Scientist: The target is a glutaredoxin domain-containing protein from Phaeomonas parva: MAEEETKVAAEAAGAAEEQAKGKCILLVSSTPHTQAHEKHTARGRAVLQARKIVYEEVDGANEENRELRNELFAISGKRGLYPQFFIAYGGHYFFAGDWEKIESLNEMVELDEATIASIKSADPDFLTLDELFGTCERAA

The starting binder is a nanobody, numbered sequentially along its chain: QVQLQESGGGLVQAGGSLRLSCAASGNIFGLRAMGWYRQAPGKEREFVAAITRRGYALYADSVKGRFTISRDNAKNTVYLQMNSLKPEDTAVYYCASMRTPYWGQGTQVTVSS

This is the structural model for those sequences.
């Protein structure tokens, strides 16, 4: 790990005096529209827990979260789909991915460093799952 | 053991299209992410595209917008649709499993100007 101070989606923006930390936000619904949303949400929790990423859930079905939910949907462009993963950093929300992206990055966790390097050489914007959430607090 | 067999290579004029296929056989139950690499003469093998078991695709910057990777899990086959081909795309294209690297024999793609 070279530096913790890269930009928010992958790394915290390198604030001069305070090491900013991101908070992982999992947008869920307690009244899921489909069984797929329910299954995907459970898997999303399992992925975050297995990587020891501390996260906060925002229940989109809760009336108190209506404004935040709508803001998150606007950021991702994925209205009505659950779950969605965000990073709250510096007063802003950044879309980390939907269930498909996060599960797919989780699938790639066991790739060796040479394979990851080959991908990054060809796609400099690629981030591993751990890098994507690199600013977020980790559980013990 | 897993065997990967590429097909679909050939000679095509610049601006043309080709579709590569990679059929997997053998003990395929552990296959997850699959990908395409390419190697031009005198160059190192480079990443082109990958697709996860669930269909999430990644691309090298040099091919984004022109190439599309896809897979049919029922047929254990991965495809690379290559559009708007350029002479720089000339290479041997290799199919690979990404997690436990098995490699195909390669298929030649030649793009004439």
């Amino acid at each position: 790990m070279a530096e913790e101070e890269t930009k928010v989606a992958a790394e915290a923006a390198g604030a001069a005096e305070e090491q900013a930390k991101g908070k992982c936000i999992l947008l869920v619904s307690s009244t899921p529209h489909t069984q797929a949303h329910e299954k995907h949400t459970a898997r999303g929790r399992a992925v975050l827990q297995a990587r020891k990423i501390v996260y906060e859930e925002v229940d989109g079905a809760n009336e108190e979260n209506r404004e935040l939910r709508n803001e998150l949907f606007a950021i991702s462009g994925k209205r009505g789909l659950y779950p969605q993963f965000f990073i709250a950093y510096g007063g802003h929300y950044f879309f980390a991915g939907d269930w498909e992206k996060i599960e797919s990055l989780n699938e790639m966790v066991e790739l060796d460093e040479a394979t990851i390097a080959s991908i990054k050489s060809a796609d400099p914007d690629f981030l591993t799952l751990d890098e994507l959430f690199g600013t977020c607090e980790r559980a013990a | 053991q897993v065997q990967l067999q590429e097909s679909g290579g050939g000679l095509v004029q610049a601006g043309g299209s080709l579709r590569l296929s990679c059929a997997a056989s053998g003990n395929i139950f552990g296959l997850r992410a699959m990908g395409w690499y390419r190697q031009a003469p005198g160059k190192e093998r480079e990443f082109v595209a990958a697709i996860t078991r669930r269909g999430y695709a990644l691309y090298a910057d040099s091919v984004k917008g022109r190439f599309t990777i896809s897979r049919d899990n029922a047929k254990n086959t991965v495809y690379l649709q290559m559009n708007s081909l350029k002479p720089e795309d000339t290479a041997v294209y290799y199919c690979a499993s990404m997690r436990t690297p098995y490699w195909g024999q390669g298929t030649q793609v030649t793009v004439s100007s």

The structures and binding effects described here, however plausible, are computed rather than measured.

What does the binder mutation Y56Q do?

Colleague: It is predicted to weaken binding greatly. Tyr56, in CDR2, rests against Lys101 and Ser104 on a target helix, and with glutamine no reliable complex emerges. A narrow, flexible amide probably cannot replace the ring's broad surface.

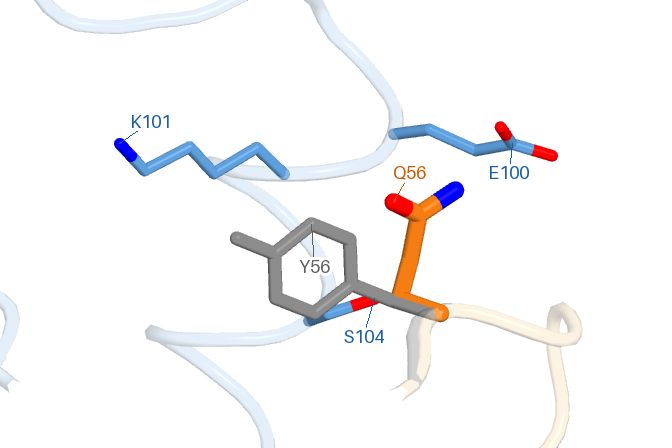
Y56Q is laid onto the earlier design's pose, with the old side chain gray, the new one orange and target Glu100, Lys101 and Ser104 blue. Throughout, dashed lines are the polar contacts of just the one model drawn; the description keeps to bonds found in a majority of the models.

Scientist: What about L58M, in the same loop?

Colleague: That candidate scores far below the starting design. Leu58 nestles against the target's Met108 and Phe126, while the methionine version has no dependable placement. Methionine is also hydrophobic, so its longer, more flexible shape may be the trouble.

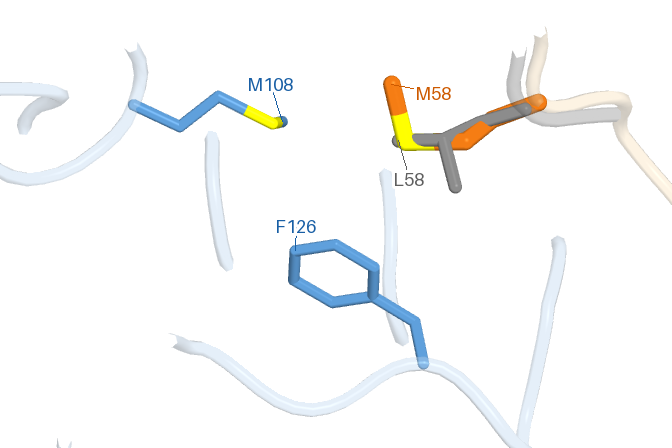
L58M is shown with target Met108 and Phe126.

Scientist: And M98V, in CDR3?

Colleague: The calculation strongly disfavors it. Met98 lies against the target's Ile119, and short, branched valine may not reach the target. That is an inference, since the candidate's pose is uncertain.

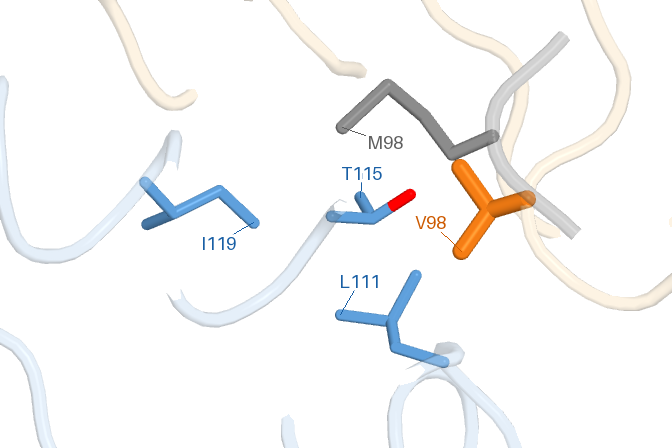
M98V appears beside target Leu111, Thr115 and Ile119.

Scientist: How does T52Y fare in CDR2?

Colleague: It is predicted to bind much more weakly. Thr52 hydrogen-bonds to the target's Ser104 and fits against both that residue and Glu107. Tyrosine yields no convincing complex, perhaps because its ring is too large for the space and carries the hydroxyl too far out.

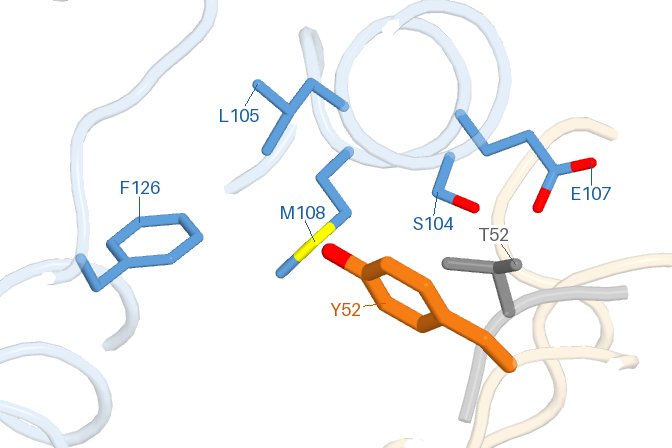
T52Y is drawn among target Ser104, Glu107, Met108 and Phe126.

Scientist: What happens with Y56T?

Colleague: It scores far below the starting design. No trustworthy pose remains, and threonine seems too short to cover the target's Lys101 and Ser104 as tyrosine does, although both carry a hydroxyl.

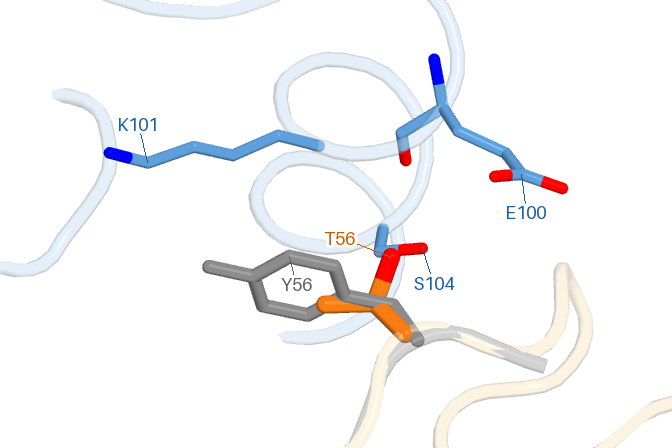
Y56T is overlaid on the earlier design's pose beside target Glu100, Lys101 and Ser104.

Scientist: And R54D, also in CDR2?

Colleague: Predicted binding weakens sharply. Arg54 lies along the target's Trp99 and Glu103. The aspartate candidate cannot be placed with confidence, but it would offer less surface to the tryptophan and bring a negative charge toward the glutamate.

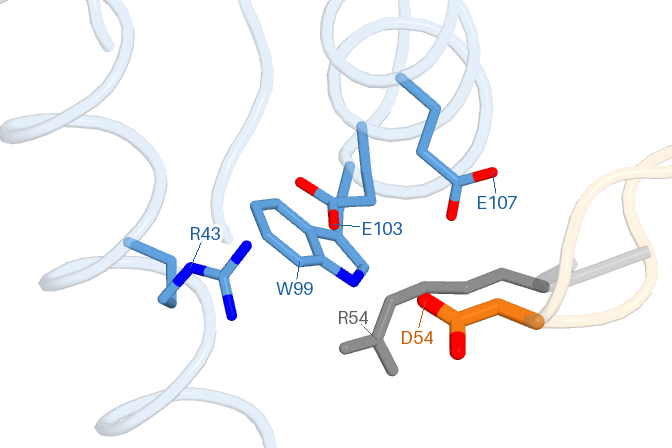
R54D is shown with target Arg43, Trp99, Glu103 and Glu107.

Scientist: What does L58I do?

Colleague: It is predicted to bind more tightly, and becomes the working design. Ile58 keeps leucine's contacts with the target's Met108 and Phe126, and the binder's Thr52 now meets Met108 too. Branching nearer the backbone may suit this hydrophobic patch better than the shape of leucine or methionine.

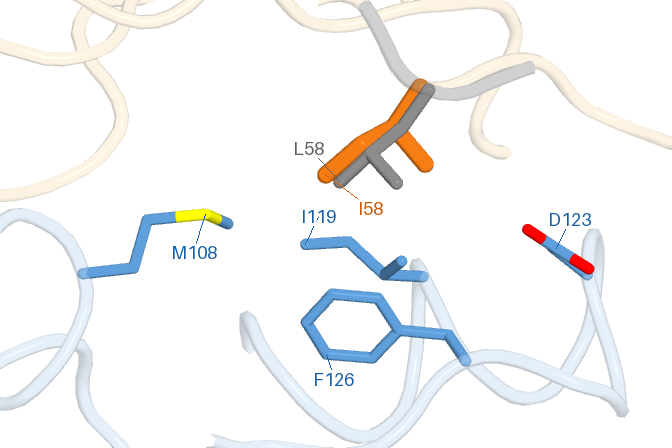
L58I appears with target Met108, Ile119 and Phe126.

Scientist: How about R99Y, in CDR3?

Colleague: It scores below the working design. Arg99 forms a salt bridge with the target's Glu110. Tyrosine instead leans on Glu110 and Leu111 and hydrogen-bonds to the target backbone at Glu107. Those contacts apparently do not repay the lost charge pair.

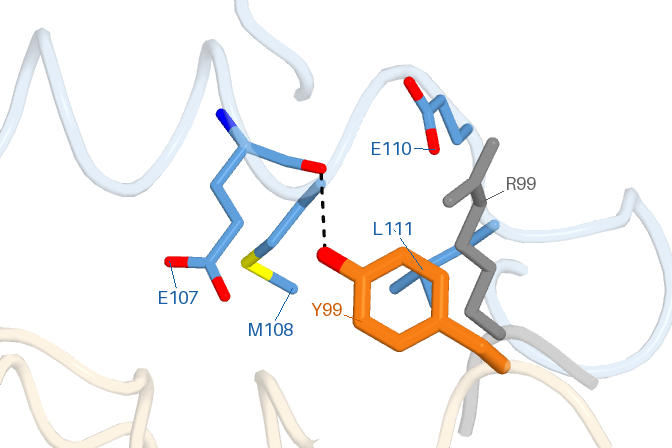
R99Y is drawn with target Glu107, Glu110 and Leu111.

Scientist: And R53K, in CDR2?

Colleague: Predicted binding is essentially unchanged, so Arg53 stays. Either residue hydrogen-bonds to the target's Glu107 through its backbone, which may explain why exchanging positive side chains matters little.

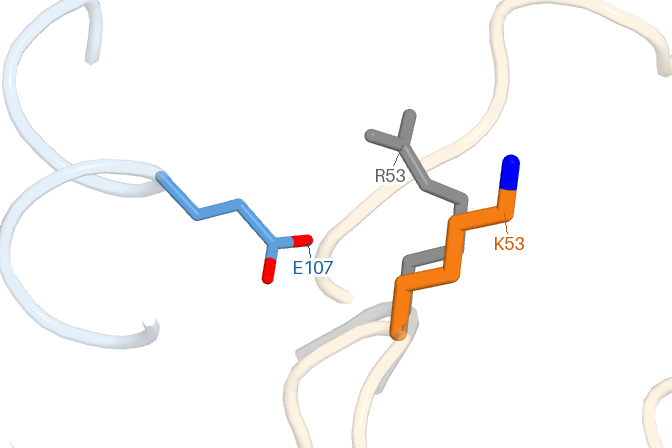
R53K is shown beside target Glu107.

Scientist: What comes of R99G?

Colleague: It is heavily disfavored by the calculation. Glycine cannot make arginine's salt bridge to the target's Glu110, and no clear binding mode is found. It offers no side chain in exchange and may also loosen the loop.

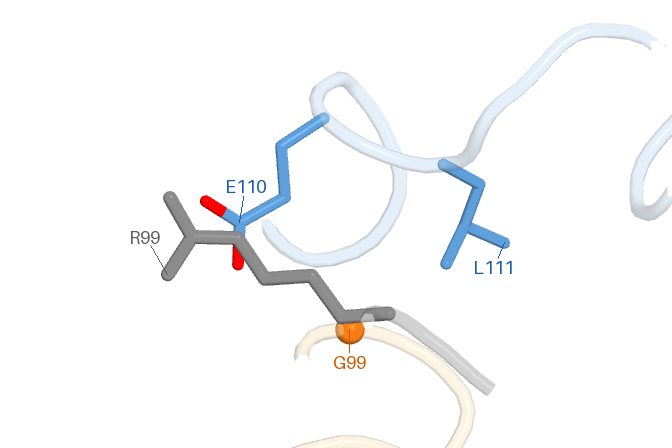
R99G appears with target Glu110 and Leu111.

Scientist: And R99L?

Colleague: This mutation is predicted to strengthen binding, and joins L58I in the working design. The salt bridge to Glu110 goes, but leucine settles against the target's Leu111. Hydrophobic contact can apparently replace the charge pair if the shape fits, since the bulkier tyrosine also reaches Leu111 without benefit.

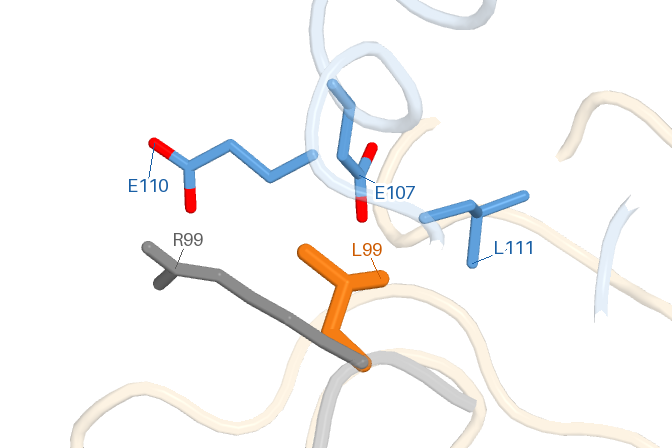
R99L is drawn with target Glu107, Glu110 and Leu111.

Scientist: How does Y56S compare?

Colleague: It is predicted to bind far more weakly than the working design. Like glutamine and threonine, serine leaves the pose unresolved. Together they suggest that the ring's contact with the target's Lys101 and Ser104 is something a smaller polar side chain cannot supply.

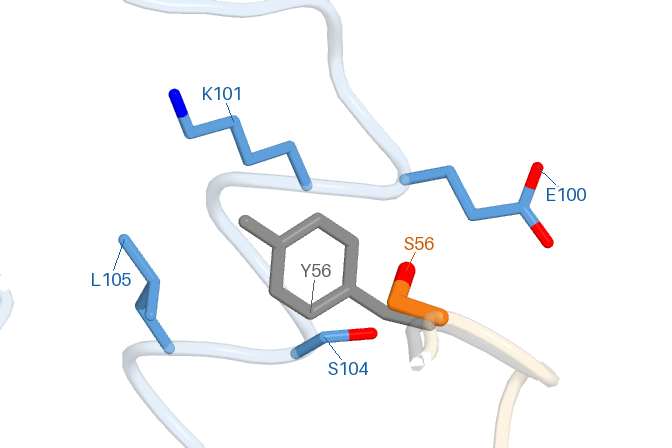
Y56S is laid onto the earlier design's pose near target Glu100, Lys101, Ser104 and Leu105.

Scientist: What about A33Y, in CDR1?

Colleague: That candidate scores far below the working design. Ala33 makes a backbone hydrogen bond to the target's Glu107, so it sits close to the helix. A large ring might crowd that spot, though there is no reliable structure to confirm it.

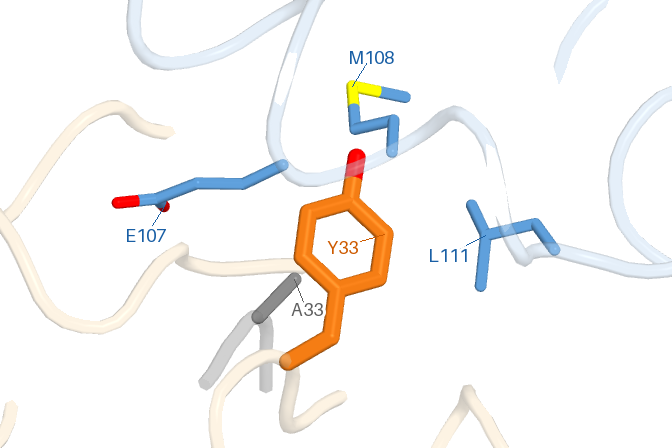
A33Y is shown with target Glu107, Met108 and Leu111.

Scientist: What do Y59I in CDR2 and M98L in CDR3 do together?

Colleague: The calculation favors the pair, and both enter the working design. Position 59 only grazes the target's Asp123, before and after. Leu98 gives up methionine's contact with the target's Ile119 and just brushes Leu111 and Thr115. These contacts do not explain the gain, and neither mutation can be credited alone.

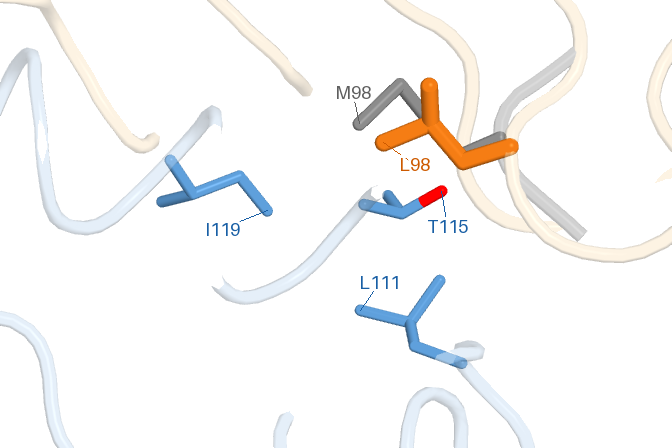
M98L appears beside target Leu111, Thr115 and Ile119.

Scientist: And R54Y?

Colleague: It is predicted to bind more tightly and is carried forward. Tyr54 keeps arginine's contacts with the target's Trp99 and Glu103 and extends to Glu107, while the binder's Arg53 gains a salt bridge to that same Glu107. The ring plausibly covers the helix better, leaving its neighbor to pair with the charge.

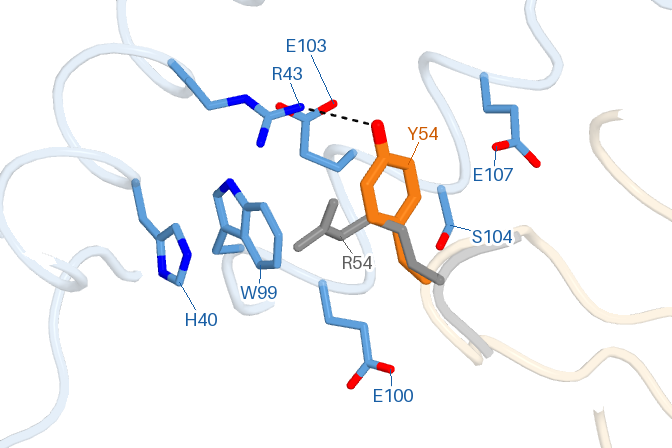
R54Y is drawn among target Trp99, Glu103, Ser104 and Glu107.

Scientist: What does A33I do?

Colleague: It scores above the working design and is kept. Ala33 by now touches the target's Met108, and isoleucine reaches both Met108 and Leu111. Nearby, the binder's Tyr54 gains a hydrogen bond to target Glu107, which loses its contact with binder Arg32 and its hydrogen bond to the Arg53 backbone. The binder's Thr52 also parts from Met108. Filling the hydrophobic patch seems to outweigh those losses, without the bulk of the tyrosine tried in an earlier working design.

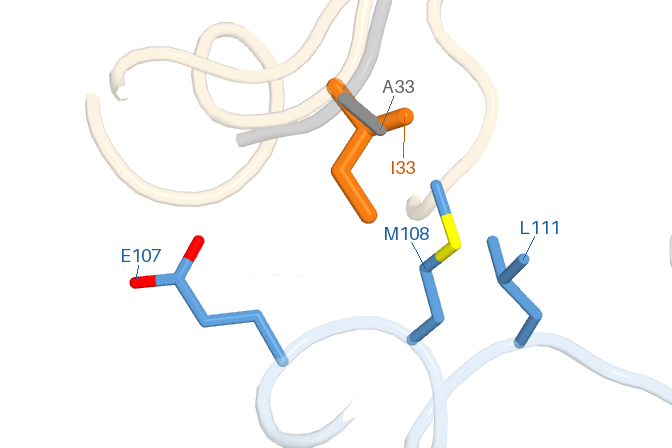
A33I is shown with target Glu107, Met108 and Leu111.

Scientist: How does Y54E fare?

Colleague: It is predicted to weaken binding, so Tyr54 stays. Glutamate still touches the target's Glu103, but loses tyrosine's packing against Trp99 and Glu107, along with the hydrogen bond. It also puts a negative charge near both target glutamates, and that likely repulsion fits the aspartate result too.

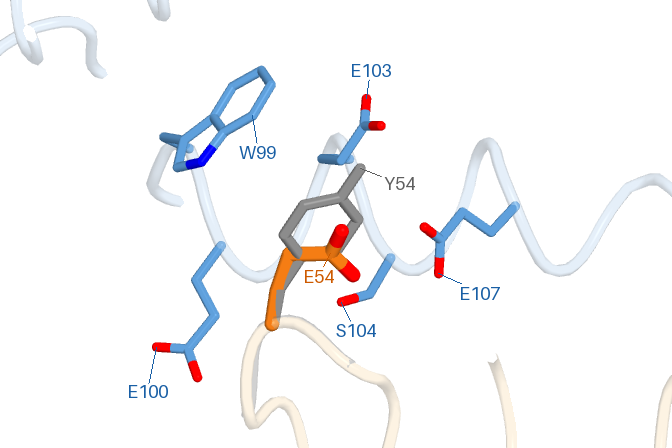
Y54E appears with target Trp99, Glu103 and Glu107.

Scientist: Which design comes out best overall?

Colleague: The one carrying A33I, R54Y, L58I, Y59I, M98L and R99L. It is predicted to bind far more tightly than the start, with a confidently modelled interface: QVQLQESGGGLVQAGGSLRLSCAASGNIFGLRIMGWYRQAPGKEREFVAAITRYGYAIIADSVKGRFTISRDNAKNTVYLQMNSLKPEDTAVYYCASLLTPYWGQGTQVTVSS

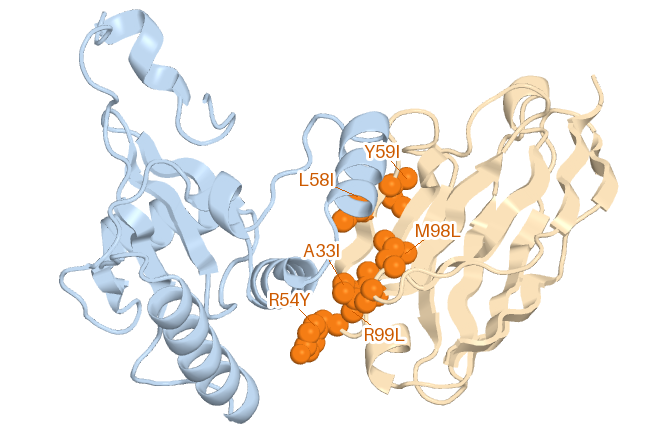
The whole final complex shows the target in pale blue and the binder in pale orange, with side chains that differ from the start as orange spheres.

Scientist: So what does this target want from a binder?

Colleague: The predictions favor branched hydrophobic side chains over the target's Met108, Leu111 and Phe126, namely isoleucine at binder positions 33 and 58 and leucine at 99. Leu98, which ends up against the target's Thr115, is supported only in combination with Ile59.

Along the target helix from Trp99 to Glu107, they favor tyrosines at binder positions 54 and 56, a small hydrogen-bonding threonine at 52, and a positive residue at 53 near Glu107.

The binder's framework also contributes in the model, though no candidate tests it. Its Tyr37 hydrogen-bonds to target Ser118, its Phe47 covers Ser118, Ile119 and Ala122, and its Lys64 pairs with Asp123.

The predictions argue against acidic residues at binder position 54, smaller polar ones at 56, tyrosine at 33, 52 or 99, and glycine at 99. Methionine at 58 and valine at 98 are strongly disfavored too, which suggests that a hydrophobic side chain must also have the shape to fit its site.